Fitting a nanobody to a GreA/GreB domain protein

How can one binder suit a surface that mixes oily side chains, exposed backbone and charges of both signs? That is the problem at this site on a Rhodobacterales protein containing a transcription elongation factor GreA/GreB C-terminal domain. All structures and binding outcomes here are computed predictions, with no measurements behind them.

The target sequence: MRTSNEMAIFAGRSGNEAAAIDSRAFASVETMRPLQSFLSKRDFWHLQELRRECAAIEGGVFPLLSHLIRAKLQDAYILNPKEEAGNVATLGSRVTYSIRGTAPQSRTLFDHGFAHDQGGIPIKTFLGVTLLGMKVGQTVQLLNASGTTEPLELVAIPWQVEAK

The starting nanobody: QVQLQESGGGLVQPGGSLRLSCTASESIRSLESVGWYRQISGKERELVARIITARGITDYSDSVKGRFTITRDNTKNTVYLQMNSLKRGDTAVYYCNAYGITFYDSEDIWGQGTQVTVSS

The two are predicted to dock like this:
Amino acid sequence: MRTSNEMAIFAGRSGNEAAAIDSRAFASVETMRPLQSFLSKRDFWHLQELRRECAAIEGGVFPLLSHLIRAKLQDAYILNPKEEAGNVATLGSRVTYSIRGTAPQSRTLFDHGFAHDQGGIPIKTFLGVTLLGMKVGQTVQLLNASGTTEPLELVAIPWQVEAK
Amino acid sequence: QVQLQESGGGLVQPGGSLRLSCTASESIRSLESVGWYRQISGKERELVARIITARGITDYSDSVKGRFTITRDNTKNTVYLQMNSLKRGDTAVYYCNAYGITFYDSEDIWGQGTQVTVSS
Repeated sequence: MRTSNEMAIFAGRSGNEAAAIDSRAFASVETMRPLQSFLSKRDFWHLQELRRECAAIEGGVFPLLSHLIRAKLQDAYILNPKEEAGNVATLGSRVTYSIRGTAPQSRTLFDHGFAHDQGGIPIKTFLGVTLLGMKVGQTVQLLNASGTTEPLELVAIPWQVEAK
Repeated sequence: QVQLQESGGGLVQPGGSLRLSCTASESIRSLESVGWYRQISGKERELVARIITARGITDYSDSVKGRFTITRDNTKNTVYLQMNSLKRGDTAVYYCNAYGITFYDSEDIWGQGTQVTVSS
């Protein structure tokens, strides 16, 4: 209760979203055990690039994202082309997911910049990085801004949109 | 929420120059991108130039390459658009844009726009 109120107060300020990030969220990322992720070779390479980009930025969500990406890459299983049979969330996939058991949402995972015009999930978010490489039916713990976790389930992959 | 304040628009002759400024209420280092879009009367808003903040990569529309330069001053939380060799086709309302990243999503923030008119 007190923690939720404190995060709401900080999040309500007209400040930098990164400046409102709770230090407990950072500590949670540092102690989280990586869950198995299933990455195409392309997506593995993309995450390596994103990790470098995030590590070069000292502010915002980017230091936390860099740590999350590192953890995801550490034990990733690299899919071969035959294993990319549409049950693993890849960059450009439209994914149906549920957070904390709520009504599922469908959105597209995208790399950057232009996908905000399409209502997609930017890969450079905790939600985007966590979804990438999940299998349909998998549930993992998603870190939130309050420094706690909530279950994230990948419910379906209705289709994969060709990459831009 | 980030607030954007634009300045520098106005009337200019063809071949002239203008410099647009956009000051953000918080650090632009924490944004995914900052930049400029424009809306030419009767057309959809289009990208002019932006900085992708992670590595300072700049992205320009083909119609302005070589004539416009986007720069930033992180200490002033300000992004600039230097517009040289202006043409009548550059007449538009220019909007500052900030694209922010949150934990789960993203957010576009727009300035109110500043008019640039290129006329003889």

Numbering runs sequentially along each chain, without an antibody scheme. Every change is made to the reference, meaning the best nanobody so far.

1. Good or bad for binding: arginine 55 to methionine with aspartate 105 to isoleucine? Bad, by prediction. Replacing Arg55 removes a positive charge near the target's Arg52, but replacing Asp105 gives up a salt bridge to its Arg107. The loss may outweigh the relief, although the variant cannot be placed reliably and the effects cannot be separated.

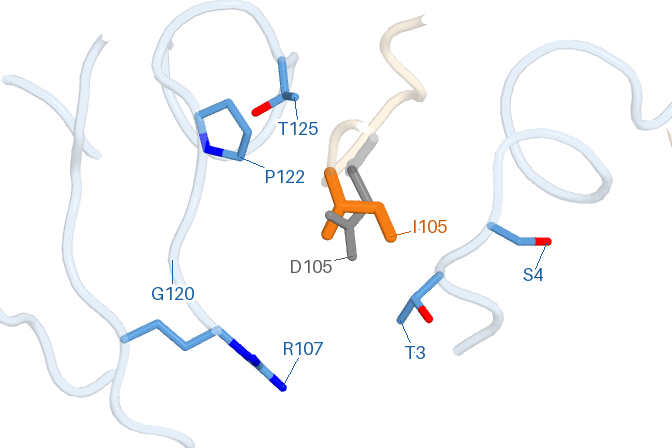
Aspartate 105 to isoleucine, with the old side chain gray, the new one orange, and target residues including Arg107 and Pro122 blue. In every panel, a dashed line is a polar contact in that particular model; the text goes by what most predictions agree on, which may be fewer bonds.

2. True or false: changing glutamate 26 to asparagine and isoleucine 101 to glutamate would improve on the reference? False, the variant is predicted to underperform. Glu26 rests against the target's Asn16, and Ile101 against its Val61 and Thr125. No dependable complex emerges afterward, plausibly because a carboxylate is costly to bury beside valine.

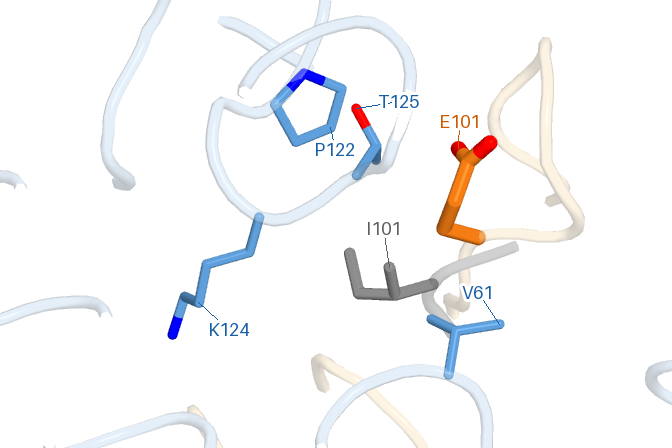
Isoleucine 101 to glutamate, with target Val61, Lys124 and Thr125.

3. Would the serine 27 to asparagine variant be preferred for engaging the target? No; neither is expected to bind better, so the reference stays. Neither side chain at this CDR1 position holds a lasting contact. The nanobody shifts, bringing Ser30 against target Gly59 and pairing Arg55 with target Glu53, while Glu32 loses its packing against target Lys124. These exchanges seem to cancel.

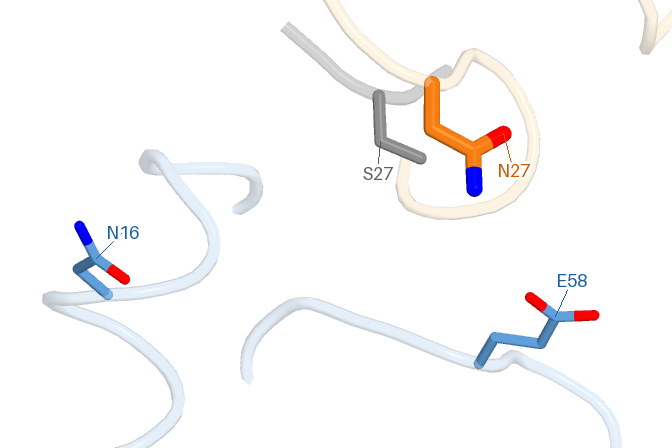
Serine 27 to asparagine, with target Asn16 and Glu58.

4. Good or bad for binding: glutamate 26 to tyrosine, phenylalanine 103 to glutamate and serine 106 to leucine? Bad, as modelled. In the reference, Glu26 meets target Asn16, Ser106 meets target Pro122, and Phe103 nestles among the target's Ile21, Val61, Phe126, Leu143, Asn144 and Ala145. Charge in that mostly oily patch is a likely liability, but the variant's placement is uncertain and any change could contribute.

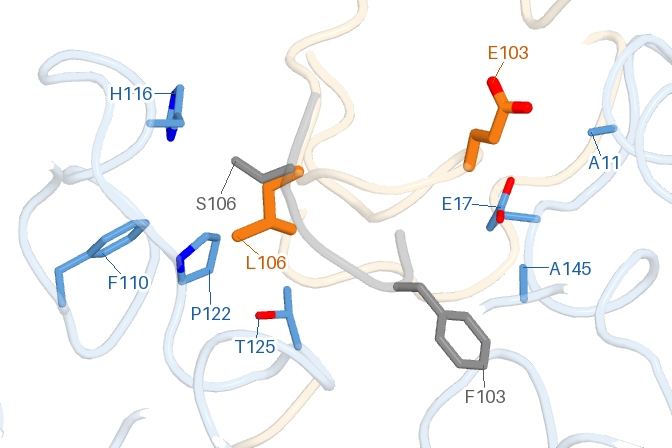
Phenylalanine 103 to glutamate and serine 106 to leucine, overlaid on the reference pose, with target Pro122, Thr125 and Ala145.

5. True or false: the phenylalanine 103 to leucine variant would outperform the reference? False, the two tie in predicted binding, and phenylalanine stays. In a shifted pose, leucine loses the target's Ile21, Val61 and Leu143, but its backbone hydrogen-bonds to target Leu127 as well as Phe126. The ring appears dispensable, with backbone pairing perhaps offsetting the lost packing.

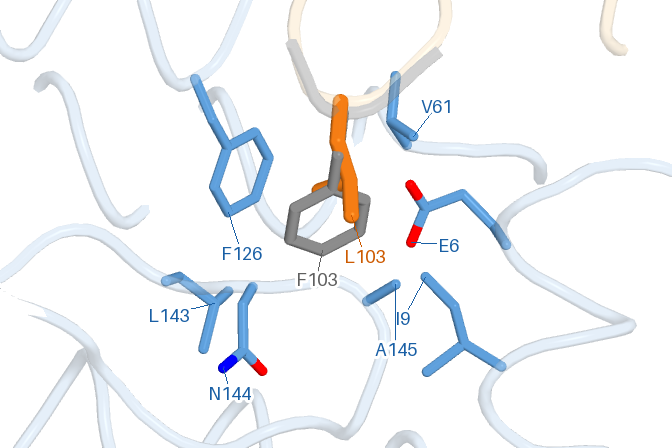
Phenylalanine 103 to leucine, with target Val61, Phe126 and Leu143.

6. Would a variant with phenylalanine 103 to isoleucine and aspartate 105 to valine be preferred? No, the reference is predicted to bind better. Valine cannot keep the salt bridge to target Arg107, and isoleucine, branched close to the backbone, might hinder pairing with target Phe126. Without a trustworthy structure, both explanations are tentative.

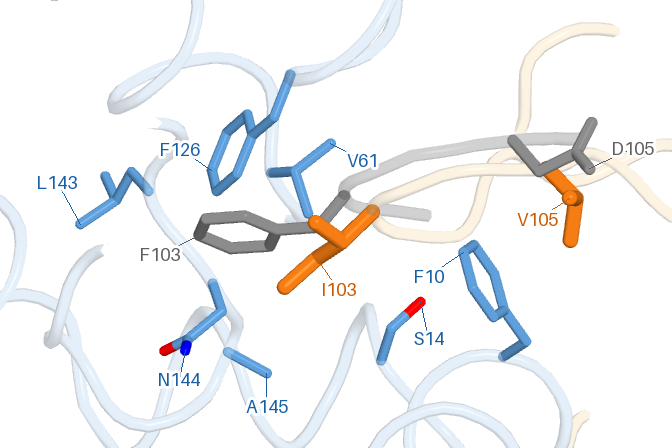
Phenylalanine 103 to isoleucine and aspartate 105 to valine, with target Val61, Phe126 and Ala145.

7. Good or bad for binding: glutamate 26 to proline, serine 30 to threonine and arginine 50 to tyrosine? Bad, in the computed comparison. Beforehand, Glu26 touches target Asn16, Ser30 grazes the target's Gly59 loop, and Arg50 lies against target Phe114. Proline may distort CDR1, or tyrosine may forfeit an attraction between positive charge and aromatic ring, but no clear binding arrangement settles the matter.

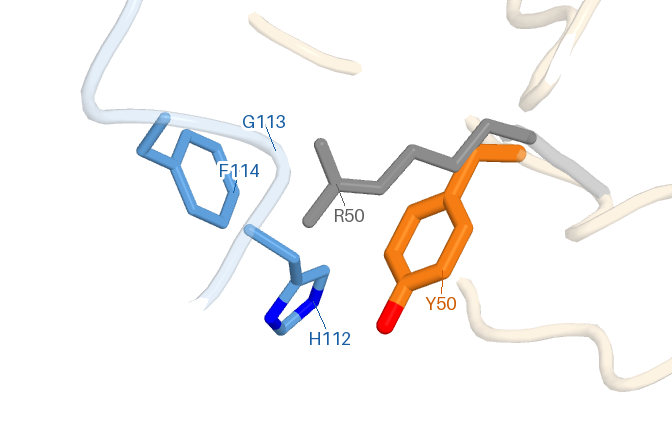
Arginine 50 to tyrosine, overlaid on the reference pose, with target His112, Gly113 and Phe114.

8. True or false: the threonine 102 to tryptophan variant would outperform the reference? True, it is predicted to bind better and becomes the reference. Threonine only brushes target Thr125, whereas tryptophan lies against the target's Gly12 and Arg13. Its broad ring probably suits the backbone that glycine leaves exposed. The nanobody also shifts, so that Ser30 meets target Gly59 and hydrogen-bonds to the neighboring Gly60 backbone, though Glu32 approaches the target's similarly charged Glu53.

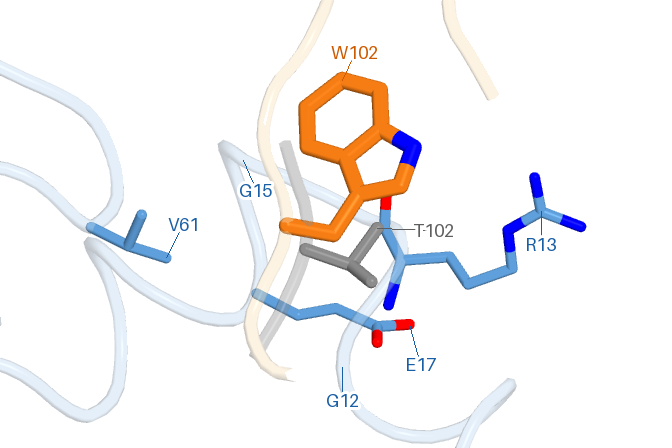
Threonine 102 to tryptophan, with target Gly12, Arg13 and Gly15.

9. Would a variant with arginine 29 to isoleucine, serine 30 to arginine and tyrosine 104 to leucine be preferred? No, the reference is expected to bind far better. Arg29 merely skims target Ile57, but Tyr104 contacts the target's Ala8, Leu127, Leu142 and Asn144 and hydrogen-bonds to its Glu150 and Leu143 backbone. Leucine lacks tyrosine's ring and hydroxyl, and arginine may crowd the glycine loop that Ser30 fits. Either could explain why no convincing complex forms.

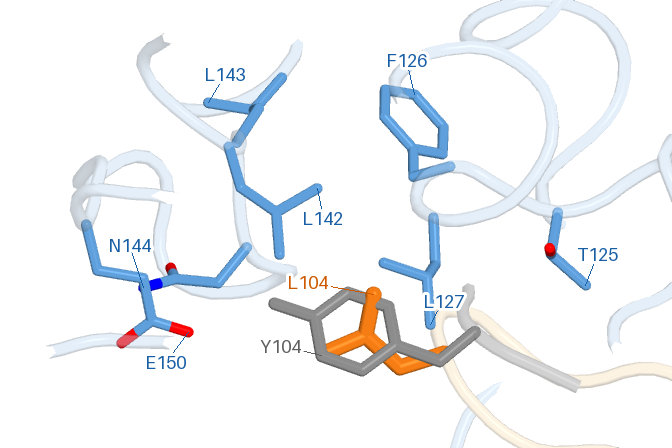
Tyrosine 104 to leucine, with target Leu127, Leu142 and Glu150.

10. Good or bad for binding: glutamate 32 to glutamine? Very bad, by prediction. Glu32 sits near the target's Glu53 but forms a salt bridge with its Lys124. Glutamine keeps roughly the shape without the charge, and the variant finds no reliable position. This isolated change suggests that the attraction matters much more than the nearby repulsion.

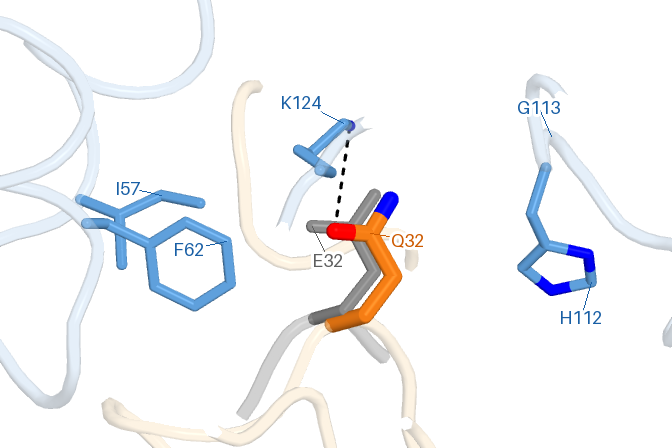
Glutamate 32 to glutamine, with target Phe62, His112 and Lys124.

11. True or false: changing threonine 53 to lysine, tyrosine 99 to asparagine and tyrosine 104 to glutamine would improve on the reference? False, predicted binding is far worse. Thr53 leans on target Ile57, while Tyr99 contacts target His112 and His116, hydrogen-bonding to the latter. Tyr104 lies against target Leu127 and Leu142. Smaller amides probably cannot replace these rings, although the new contacts are too uncertain to assign blame.

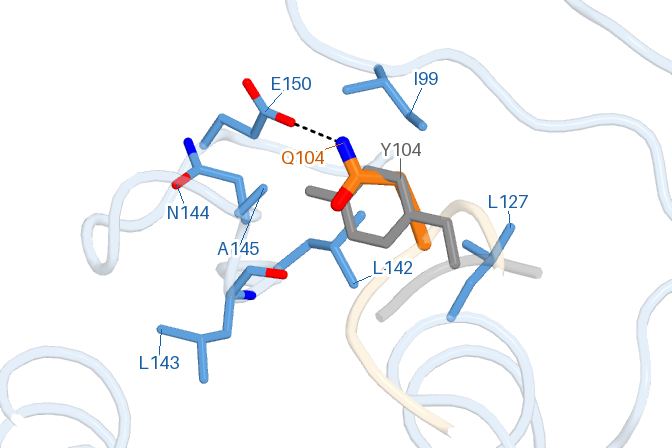
Tyrosine 104 to glutamine, with target Ile99, Leu127, Leu142 and Glu150.

12. Would a variant with alanine 54 to glycine and phenylalanine 103 to alanine be preferred? Yes, modelled binding improves, and both changes carry forward. Ala54 presses on the target's Glu53 and Ile57; glycine only grazes them, while neighboring Arg55 gains packing against that glutamate. Ala103 touches less than phenylalanine but keeps the backbone hydrogen bonds to target Phe126 and Leu127. Tyr104 loses its bond to target Leu143. Less bulk may ease the fit, but the contacts explain neither the gain nor which change supplies it.

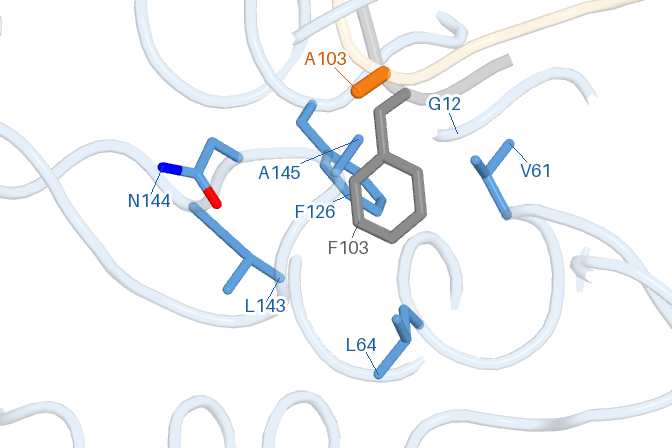
Phenylalanine 103 to alanine, with target Val61, Phe126 and Ala145.

13. Good or bad for binding: serine 30 to aspartate, glutamate 32 to aspartate and glycine 100 to isoleucine? Good, as computed, and this becomes the reference. Asp30 keeps serine's contact with target Gly59, hydrogen-bonds to its backbone and reaches target Ile57. The shorter Asp32 retains the bridge to target Lys124, meets target Phe62 and is no longer close to target Glu53, plausibly easing repulsion. Position 100 has no stable contact before or after. As the pose shifts, Tyr104 gains target Phe126 and Ile101 loses target Lys124. No single change can take the credit.

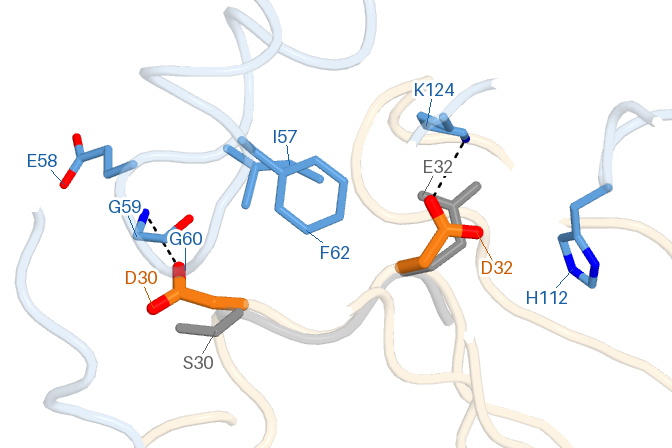
Serine 30 to aspartate and glutamate 32 to aspartate, with target Ile57, Gly59, Phe62 and Lys124.

14. True or false: the glycine 54 to glutamine variant would outperform the reference? False, it is predicted to fall far short. Glutamine settles against target Ile57, which glycine hardly reaches, but the nanobody moves. Although Ile101 regains target Lys124, Asp30 loses target Ile57 and Gly59, hydrogen bond included. Bulk in CDR2 seems to pry CDR1 away.

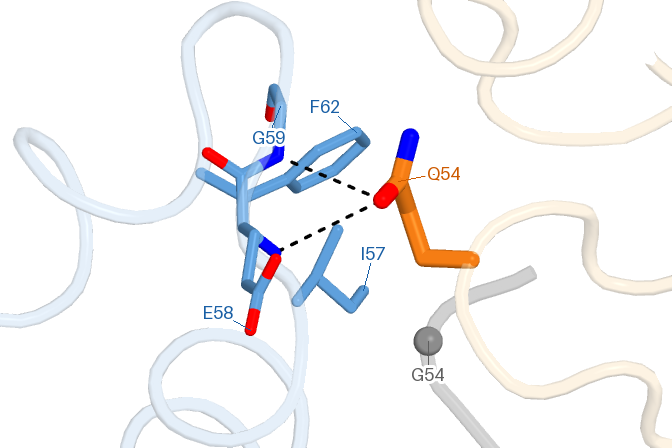
Glycine 54 to glutamine, with the reference overlaid on the new pose beside target Ile57 and Gly59.

15. Would a variant with aspartate 32 to arginine, serine 33 to aspartate and alanine 103 to valine be preferred? No, the reference has far better predicted binding. Arginine reverses the charge facing target Lys124, aspartate adds charge where Ser33 brushes target His112, and branched valine may disturb backbone pairing with target Phe126 and Leu127. The structure is uncertain, but the glutamine result at position 32 makes charge reversal a strong suspect.

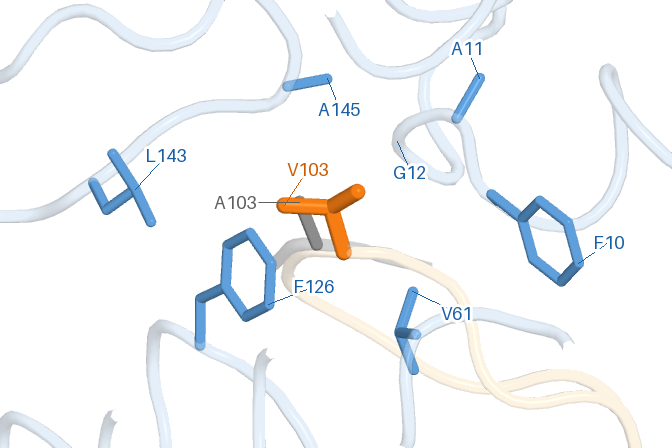
Alanine 103 to valine, with target Val61, Phe126 and Ala145.

The best design is variant 13, predicted to bind far better than the start: QVQLQESGGGLVQPGGSLRLSCTASESIRDLDSVGWYRQISGKERELVARIITGRGITDYSDSVKGRFTITRDNTKNTVYLQMNSLKRGDTAVYYCNAYIIWAYDSEDIWGQGTQVTVSS

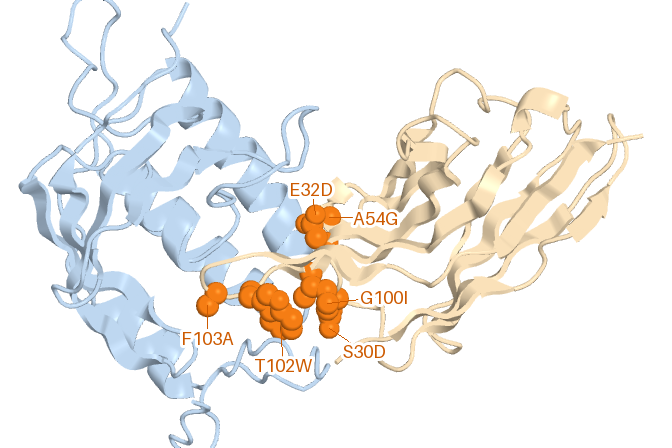
The final complex, with the target pale blue, the nanobody pale orange and side chains that differ from the start as orange spheres.

What does this target want from a binder? The predictions favor a CDR3 that combines hydrophobic packing with backbone pairing. Ile101 covers target Val61, Phe62 and Thr125; Trp102 lies along the target's Ala11 to Gly15 loop; and Tyr104 fits among target Ile99, Phe126, Leu127 and Leu142 while hydrogen-bonding to target Glu150. Alanine suffices at 103, where the backbone pairs with target Phe126 and Leu127.

Around this core, the predictions favor an acid at 32 facing target Lys124, a short polar residue at 30 beside target Gly59, and minimal bulk at 54. Thr53 and Tyr99 add packing against target Ile57 and His112, respectively, while salt bridges link Arg55 to target Glu53 and both Asp105 and Glu107 to target Arg13. The clearest things to avoid are losing the charge at 32 and placing a long side chain at 54. Charge at 101 or 103, branching near the backbone at 103, and replacing Tyr104 or Asp105 also look unfavorable, though that evidence comes only from combined changes.